# Designing a minibinder against a nuclear transport factor 2 family protein

How do you fit one protein against a surface that is oily in one place and charged right next door? At this site, aromatic and aliphatic side chains lie among acids and bases. A binder has to cover the nonpolar ones while finding partners for the polar groups that it takes away from water.

Our target is a nuclear transport factor 2 family protein from Pseudomonadota, and our starting point was a 91-residue minibinder. Every structure here came from a model, and every effect on binding was computed from those structures rather than measured.

Here is the target: MTAEHMRRAIHAIFEAYQDDDRETVERYIAEDFSFTSPYDDAIDRAAYFERCWPNHKTLNSMAVERIFIDGDSAYVTYTGRNMSGRAFRNTEYFTFNGGKIASIEVYFGPEYKDGHMLPAEIRHPNRMN

And here is the starting binder: VGIRPPPQKFEEEEIELVKAFLRDGFEKMKDEMGEHYDRVFALYSRVQNSNDAEVVSEAFNELLTNFPAYFVEGYDSFIDEVEERRAERAQ

Backbone model:
């Protein structure tokens, strides 16, 4: 898969996420897609659309800042702003297979408002209850 | 693309606001829950029947983590209200 195809896929999925365009997201991800985040430990495609996808409705905007490609993998850094003006910066690691996104792993930081980090105690993800 | 709201730790003073937010979401979306209804209602009921901030926070976070589709509308405005009240109490 060429670097140009990977860049197009990345931009398309970020635009689709912002535009409530689930159909486009489904076209770009593999059937055996795997998604990992601090809250999601290698969840499958169906679970991604149930647990993660709906959160796009809290977004006002996103801006892809950097894409670093090596082979069939990419690191993407981006910023986002929620509907209420809270800002965040994330990194996502993408792998590609068969012309589609095979996996995504998300690394995120805290939210900020008016230049201040929001003070929230975050429960450890692997704690039960 | 993976955006998740951070887990919340509510204070006792915030419990009634949390209950109202979830009530609005539950009432708007209950006919859309299908097979998830019993699980969502159980967590929702734990919030509505508790005045313990830890119990409320845990059930709230479980709802937003596992069933965000029913509660994302108005979420940012709700969090803004929570944060505003915290700032007022700190003065």
């Amino acid at each position: 898969m060429t670097a140009e195809h990977m860049r197009r896929a990345i931009h398309a999925i970020f635009e689709a996420y912002q535009d409530d365009d689930r159909e486009t997201v489904e076209r770009y991800i593999a059937e055996d897609f795997s998604f990992t985040s601090p809250y999601d430990d290698a969840i499958d495609r169906a679970a991604y659309f149930e647990r993660c996808w709906p959160n796009h409705k809290t977004l006002n905007s996103m801006a892809v800042e950097r894409i670093f490609i090596d082979g069939d993998s990419a690191y993407v850094t981006y910023t986002g702003r929620n509907m209420s003006g809270r800002a965040f910066r994330n990194t996502e690691y993408f792998t590609f297979n068969g012309g589609k996104i095979a996996s995504i792993e998300v690394y995120f930081g805290p939210e900020y408002k008016d230049g201040h980090m929001l003070p929230a105690e975050i429960r450890h993800p692997n704690r039960m209850n | 693309v993976g955006i998740r709201p951070p887990p919340q730790k509510f204070e006792e003073e915030e419990i009634e606001l949390v209950k109202a937010f979830l009530r609005d979401g539950f009432e708007k979306m209950k006919d859309e829950m299908g097979e998830h209804y019993d699980r969502v209602f159980a967590l929702y009921s734990r919030v509505q029947n508790s005045n313990d901030a830890e119990v409320v926070s845990e059930a709230f976070n479980e709802l937003l983590t596992n069933f965000p589709a029913y509660f994302v509308e108005g979420y940012d405005s709700f969090i803004d209200e929570v944060e505003e009240r915290r700032a007022e109490r700190a003065q």

The binder met the target with its N-terminal loop and with a second patch around its third and fourth helices. We will take the mutants in order, comparing each with the reference, meaning the best design up to that point.

## The patch around helices 3 and 4

We begin with D76→G, in the binder's fourth helix. The aspartate lay against target N82 and S84, hydrogen-bonded to the backbone of M83 and formed a salt bridge with R86. The replacement was predicted to be strongly deleterious, and the model could no longer place the binder with confidence. Glycine has no side chain to offer and tends to loosen a helix, so either effect may have contributed.

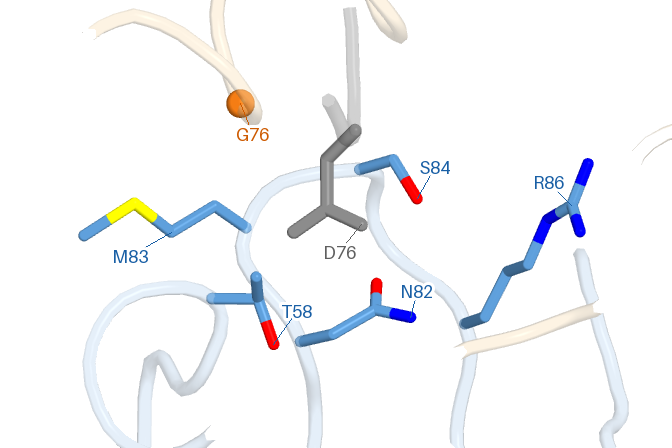
D76→G near target N82, M83, S84 and R86, with the old side chain in gray, the new one in orange and target residues in blue. Only one of the repeated predictions is pictured each time, with dashes for its possible hydrogen bonds; only those that persist from model to model count as bonds in the text.

Now take V72→A, in the loop before that helix, where the valine rested on target K57 and T58. This was predicted to be highly deleterious, with no reliable binding arrangement. Alanine is two methyl groups smaller, and plausibly could not reach across to the target helix.

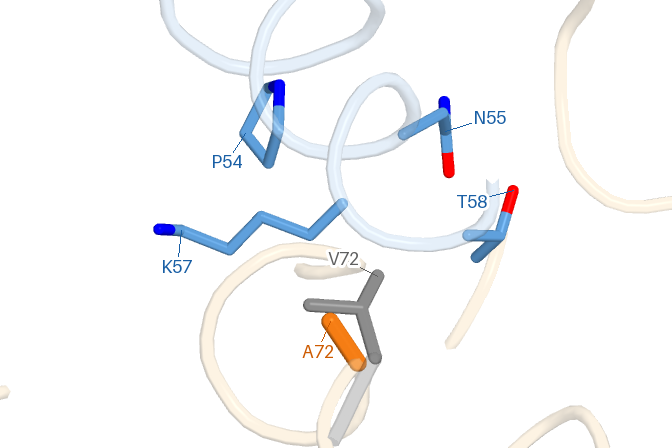
V72→A, laid onto the reference pose, beside target P54, K57 and T58.

In the same loop, P68→R replaced a proline that sat against target R51 and P54. The prediction was again strongly deleterious, and the docking became uncertain. A compact ring that restrains the backbone had given way to a long, flexible cation, which target R51 may have repelled.

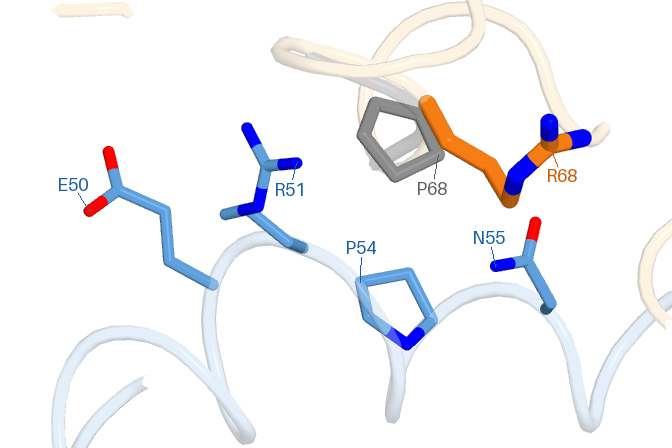
P68→R, laid onto the reference pose, near target E50, R51 and P54.

## The N-terminal loop

Binder R4 formed a salt bridge with target D40 and lay against Y39, R51 and F108, despite sharing a charge with R51. What would R4→Y do? It was predicted to be severely deleterious, leaving no trustworthy model of the complex. Tyrosine can pair with aromatic neighbors, but it cannot supply a positive charge to D40, and that seems a likely cause.

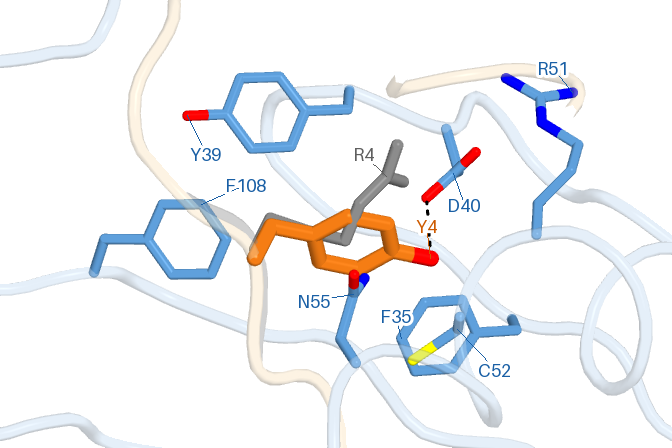
R4→Y among target Y39, D40, R51 and F108.

R4→A shortened the same arginine to a methyl group. Here too the predicted effect was strongly deleterious, and no dependable pose emerged. Any relief from the repulsion with target R51 was apparently outweighed by losing the salt bridge and the packing.

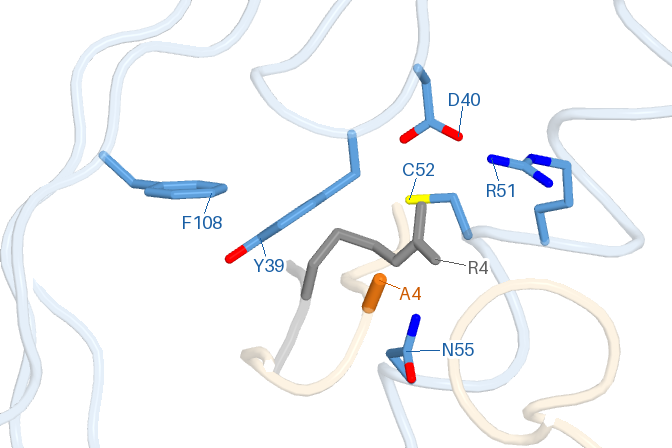
R4→A, laid onto the reference pose, near target Y39, D40 and F108.

Further along came K9→I, at a lysine that only grazed target E121. This one was predicted to be neutral. The isoleucine settled against target I122, a reasonable hydrophobic pairing, but perhaps too peripheral to matter. We were still on the starting design.

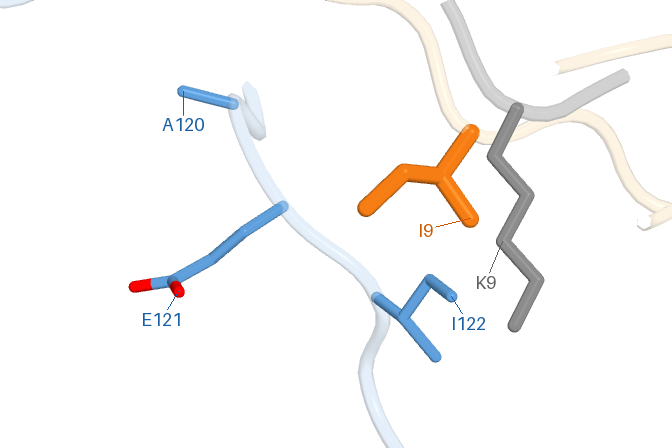
K9→I beside target A120, E121 and I122.

With P6→R, the residue replaced was a proline whose only partner was target E111. The replacement was predicted to be beneficial, and this mutant became the reference. The arginine lay along target F88, F108, P110 and E111, and hydrogen-bonded to N90 and the backbone of G109. Binder P5 also engaged target Y39. Arginine probably suited this spot because its long stem can cover nonpolar surface while its tip donates hydrogen bonds near an acid.

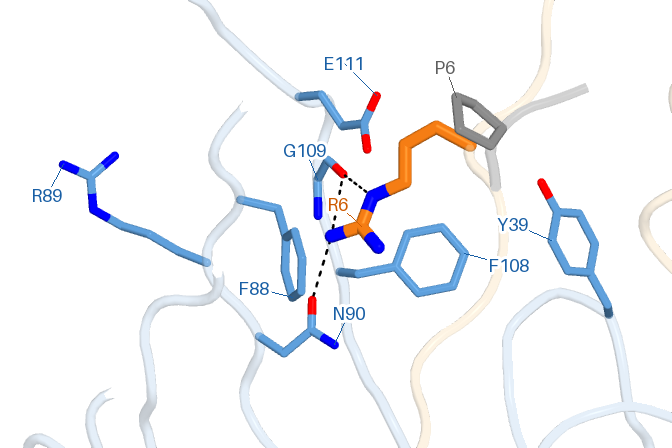
P6→R among target F88, N90, F108, G109 and E111.

On that background came I3→Y. The isoleucine touched target N55, L59 and F88, with a backbone hydrogen bond to N55. Tyrosine was predicted to be beneficial, so the reference now carried both Y3 and R6. The ring kept those three neighbors, reached target Y17 and made a hydrogen bond to E111. Farther away, binder E83 gained salt bridges with target R86 and K113. A larger ring with a polar tip seems a good match for a hydrophobic spot bordered by an acid.

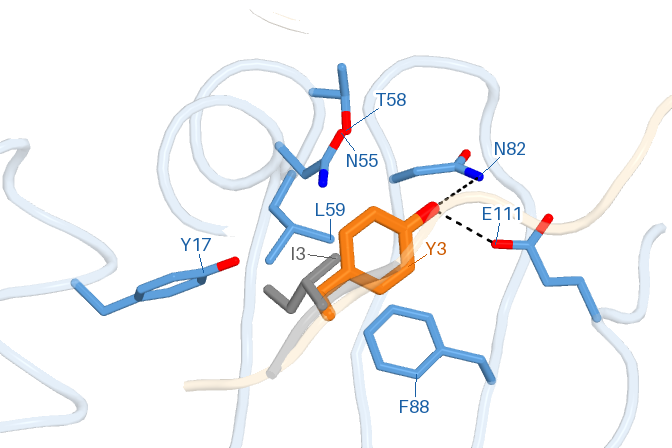
I3→Y among target Y17, N55, L59, F88 and E111.

Next, Y3→R exchanged that tyrosine, with its packing and its bond to target E111, for a cation. It was predicted to be strongly deleterious. The arginine did form a salt bridge with E111, and touched target F88, F108 and the backbone of G109, but it left Y17, N55 and L59. Meanwhile, binder R6 lost its hydrogen bond to target N90. The two arginines may have competed for one region while leaving the hydrophobic spot unfilled.

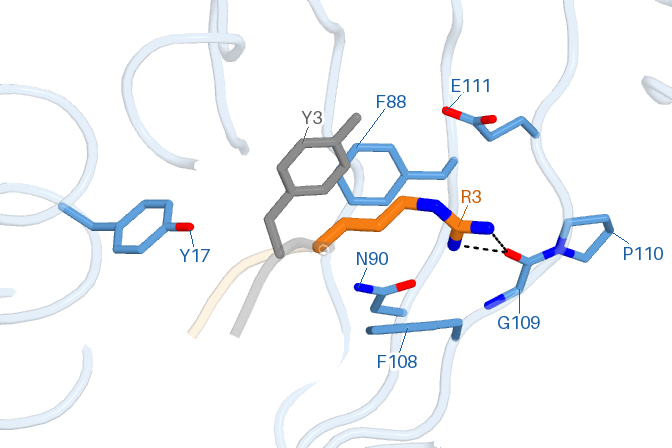
Y3→R near target Y17, F88, F108, G109 and E111.

At the tip of the chain, V1→I enlarged a valine that nestled against target I13, F14 and Y17 and bonded through its backbone to Y48 and E92. The predicted effect was neutral, so valine stayed. Isoleucine kept these contacts and added packing against target Y48 and I104, while binder Y3 and R6 each gave up a packing contact. Either branched side chain appeared to serve.

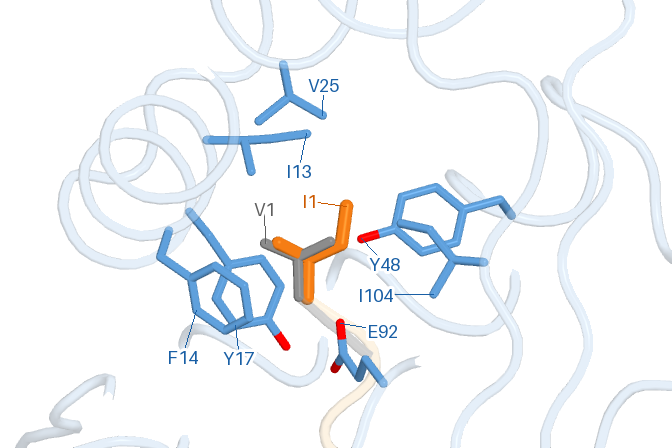
V1→I among target I13, F14, Y17, Y48 and I104.

We return to position 4 with R4→L. In this reference the arginine paired with target D40, lay against Y39, C52 and F108, and hydrogen-bonded to the backbone of R51. Leucine was predicted to be highly deleterious, and the binder found no convincing placement. Hydrophobic bulk, it seems, could not stand in for arginine's reach and charged tip.

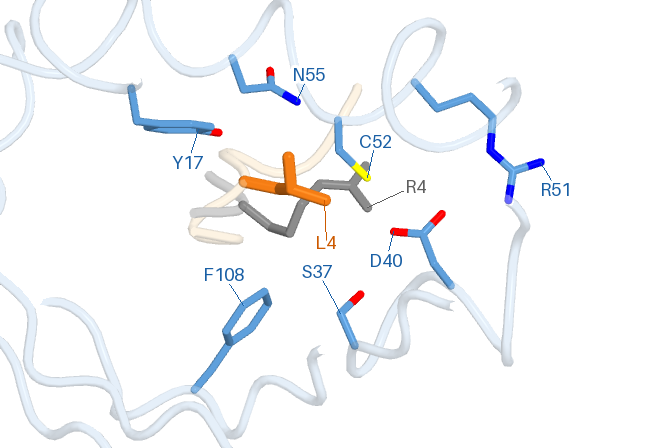
R4→L near target D40, R51, C52 and F108.

## Helix 3

N66→A removed a binder amide that hydrogen-bonded to target R51. The replacement was predicted to be neutral and was not carried forward. Alanine merely brushed target E50 and R51. The lost bond was probably worth little, as is common where water can take over.

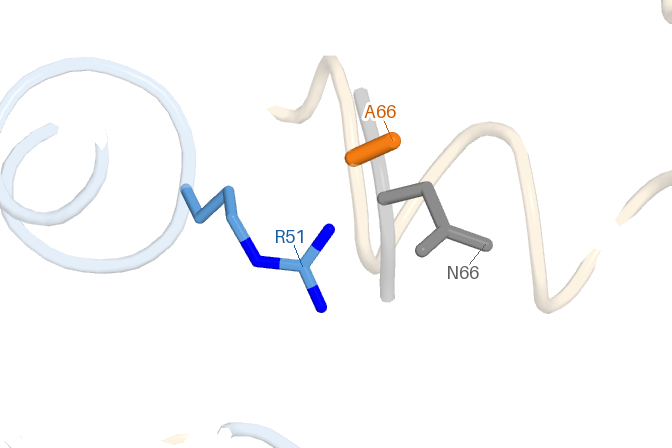
N66→A beside target R51.

Nearby, L64→Q changed a leucine that hardly reached target N55. It also came out neutral in the prediction, leaving the reference alone. Glutamine made no lasting contact with the target, which suggests that this position contributed little to the interface.

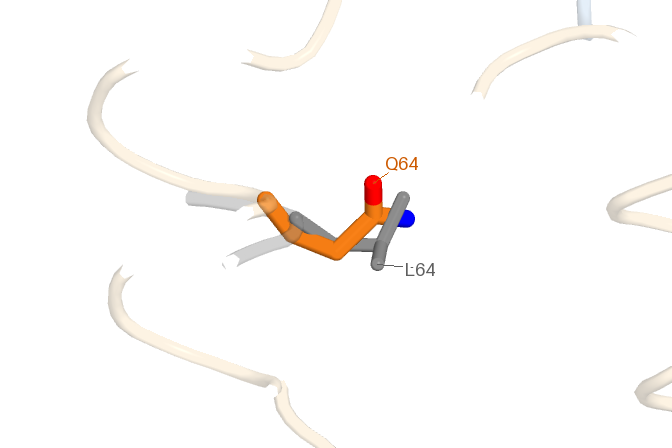
L64→Q, with no target residue close enough to be drawn.

## Back along the N-terminal loop

Binder G2 had one interaction, a backbone hydrogen bond to target E92, and G2→F gave it an aromatic side chain. This was predicted to be strongly deleterious. Yet the ring touched target F35, S37, C52, V106 and F108, and the backbone bonded to Y78, N90 and E92. Look at the neighbors, though. Binder Y3 lost its packing on target Y17 and N55, and binder R4 lost F108. The ring probably made room for itself at their expense.

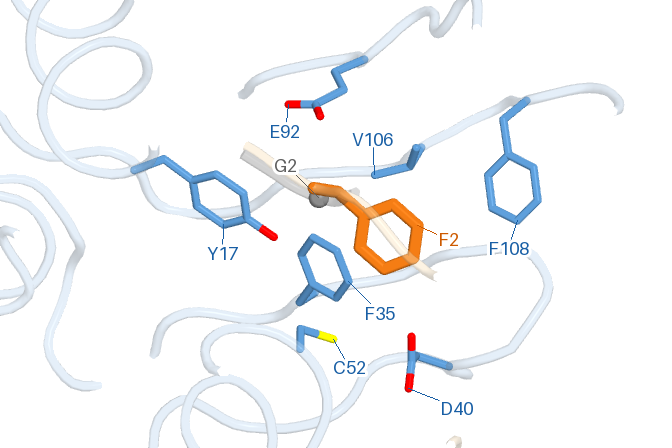
G2→F among target F35, C52, E92, V106 and F108.

P7→R replaced a proline that by now only skimmed target Y39. The prediction was beneficial, and R7 joined Y3 and R6 in the reference. The new residue lay against Y39 and hydrogen-bonded to it through the binder's backbone. Proline lacks an amide hydrogen and restricts the chain, so its removal may have mattered as much as arginine's arrival. No other residue was tried here to separate the two.

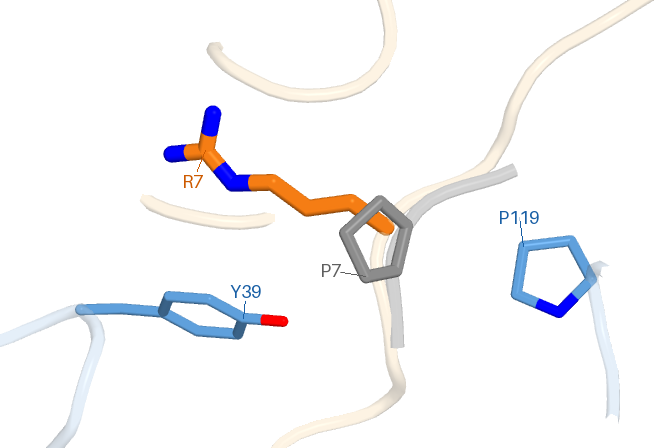
P7→R beside target Y39 and P119.

## Helix 4

D76→L revisited the binder aspartate, which in the current reference touched only target M83. Leucine was predicted to be neutral, and aspartate was retained. The new side chain leaned on target T58 instead. So the acid was dispensable here, and the earlier glycine result may have reflected a missing side chain or a weakened helix. Bear in mind that the two mutants had different backgrounds.

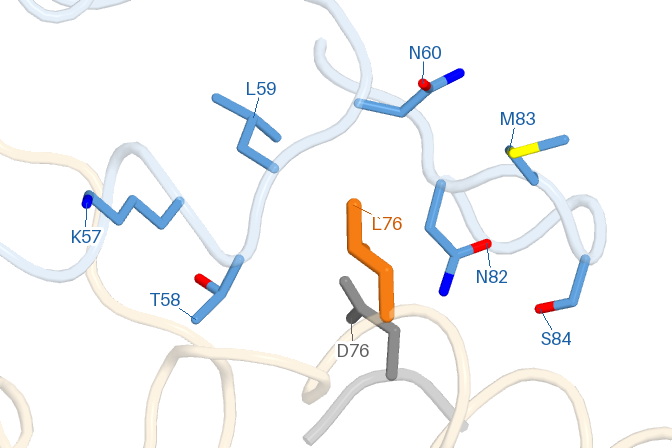
D76→L near target T58, N82, M83 and S84.

## The N-terminal loop and its flank

G2→F then came up again, now with R7 present and the glycine still bonded to target E92. Once more it was predicted to be strongly deleterious. The ring found the same partners, and binder Y3 and R4 lost the same packing, supporting the idea that bulk here crowds the neighbors.

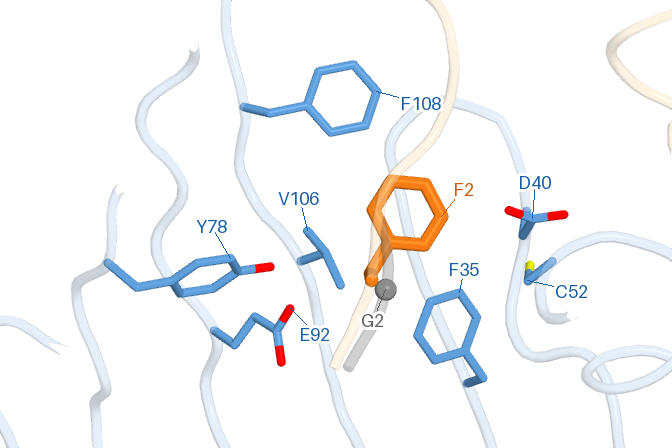
G2→F on the R7 background, among target F35, C52, Y78, E92 and F108.

R4→G stripped away the side chain that paired with target D40 and lay against Y39, C52 and F108. A severely deleterious effect was predicted, with no credible pose. Like tyrosine, alanine and leucine, glycine offered D40 no charge partner, the simplest explanation for all four results.

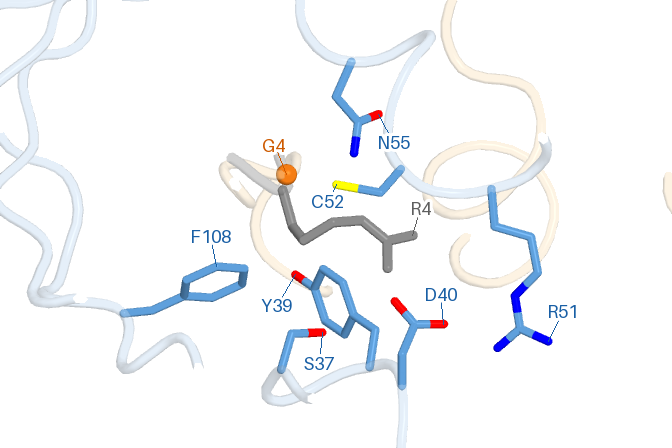
R4→G near target Y39, D40, C52 and F108.

E11→R reversed the charge of a binder residue with no persistent target contact. It was predicted to be neutral and was not kept. The arginine likewise made no steady contact, so its charge presumably had little to act on.

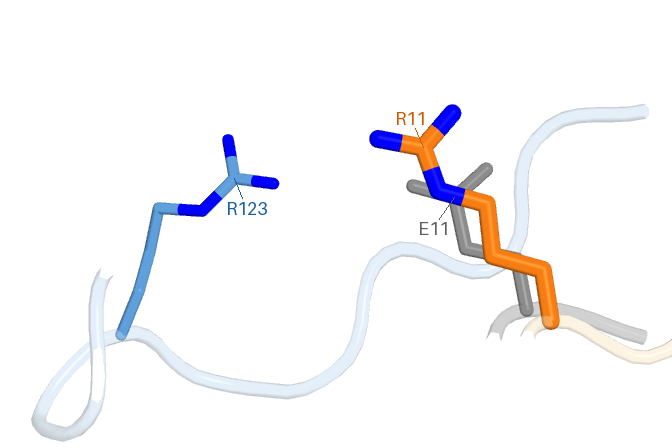
E11→R near target R123.

## What this target wants

The best design combined I3→Y, P6→R and P7→R, and was predicted to bind far better than the start, with a confidently modelled interface.

Here is its sequence: VGYRPRRQKFEEEEIELVKAFLRDGFEKMKDEMGEHYDRVFALYSRVQNSNDAEVVSEAFNELLTNFPAYFVEGYDSFIDEVEERRAERAQ

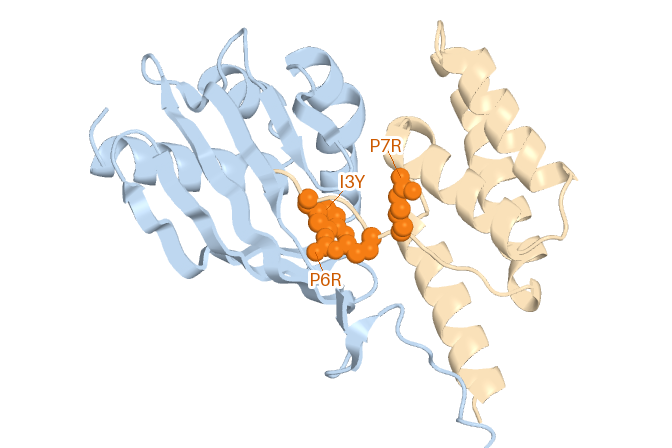
The whole final complex, with the target in pale blue, the binder in pale orange and the side chains that differ from the start as orange spheres.

The predictions favor an interface carried largely by the binder's first seven residues. Position 1 takes a branched hydrophobic side chain, valine or isoleucine, against target I13, F14 and Y17. Position 2 is best left as glycine, with its backbone bonded to target E92. Position 3 prefers tyrosine, against target Y17, N55, L59 and F88. Arginine is favored at position 4 for target D40, at position 6 for target N90, F108, G109 and E111, and over proline at position 7, beside target Y39.

In the second patch, the predictions favor keeping binder P68 and V72 against the target stretch from R51 to T58, and a side chain at position 76, where aspartate and leucine both served. The replacements at binder positions 9, 11, 64 and 66 made little difference.

They argue against an uncharged residue at position 4, arginine at 3 or 68, alanine at 72, glycine at 76 and phenylalanine at 2. Notice that some of those mutants gained a salt bridge or fresh packing and still fared much worse. On this target, a new contact has to be weighed against the ones it displaces.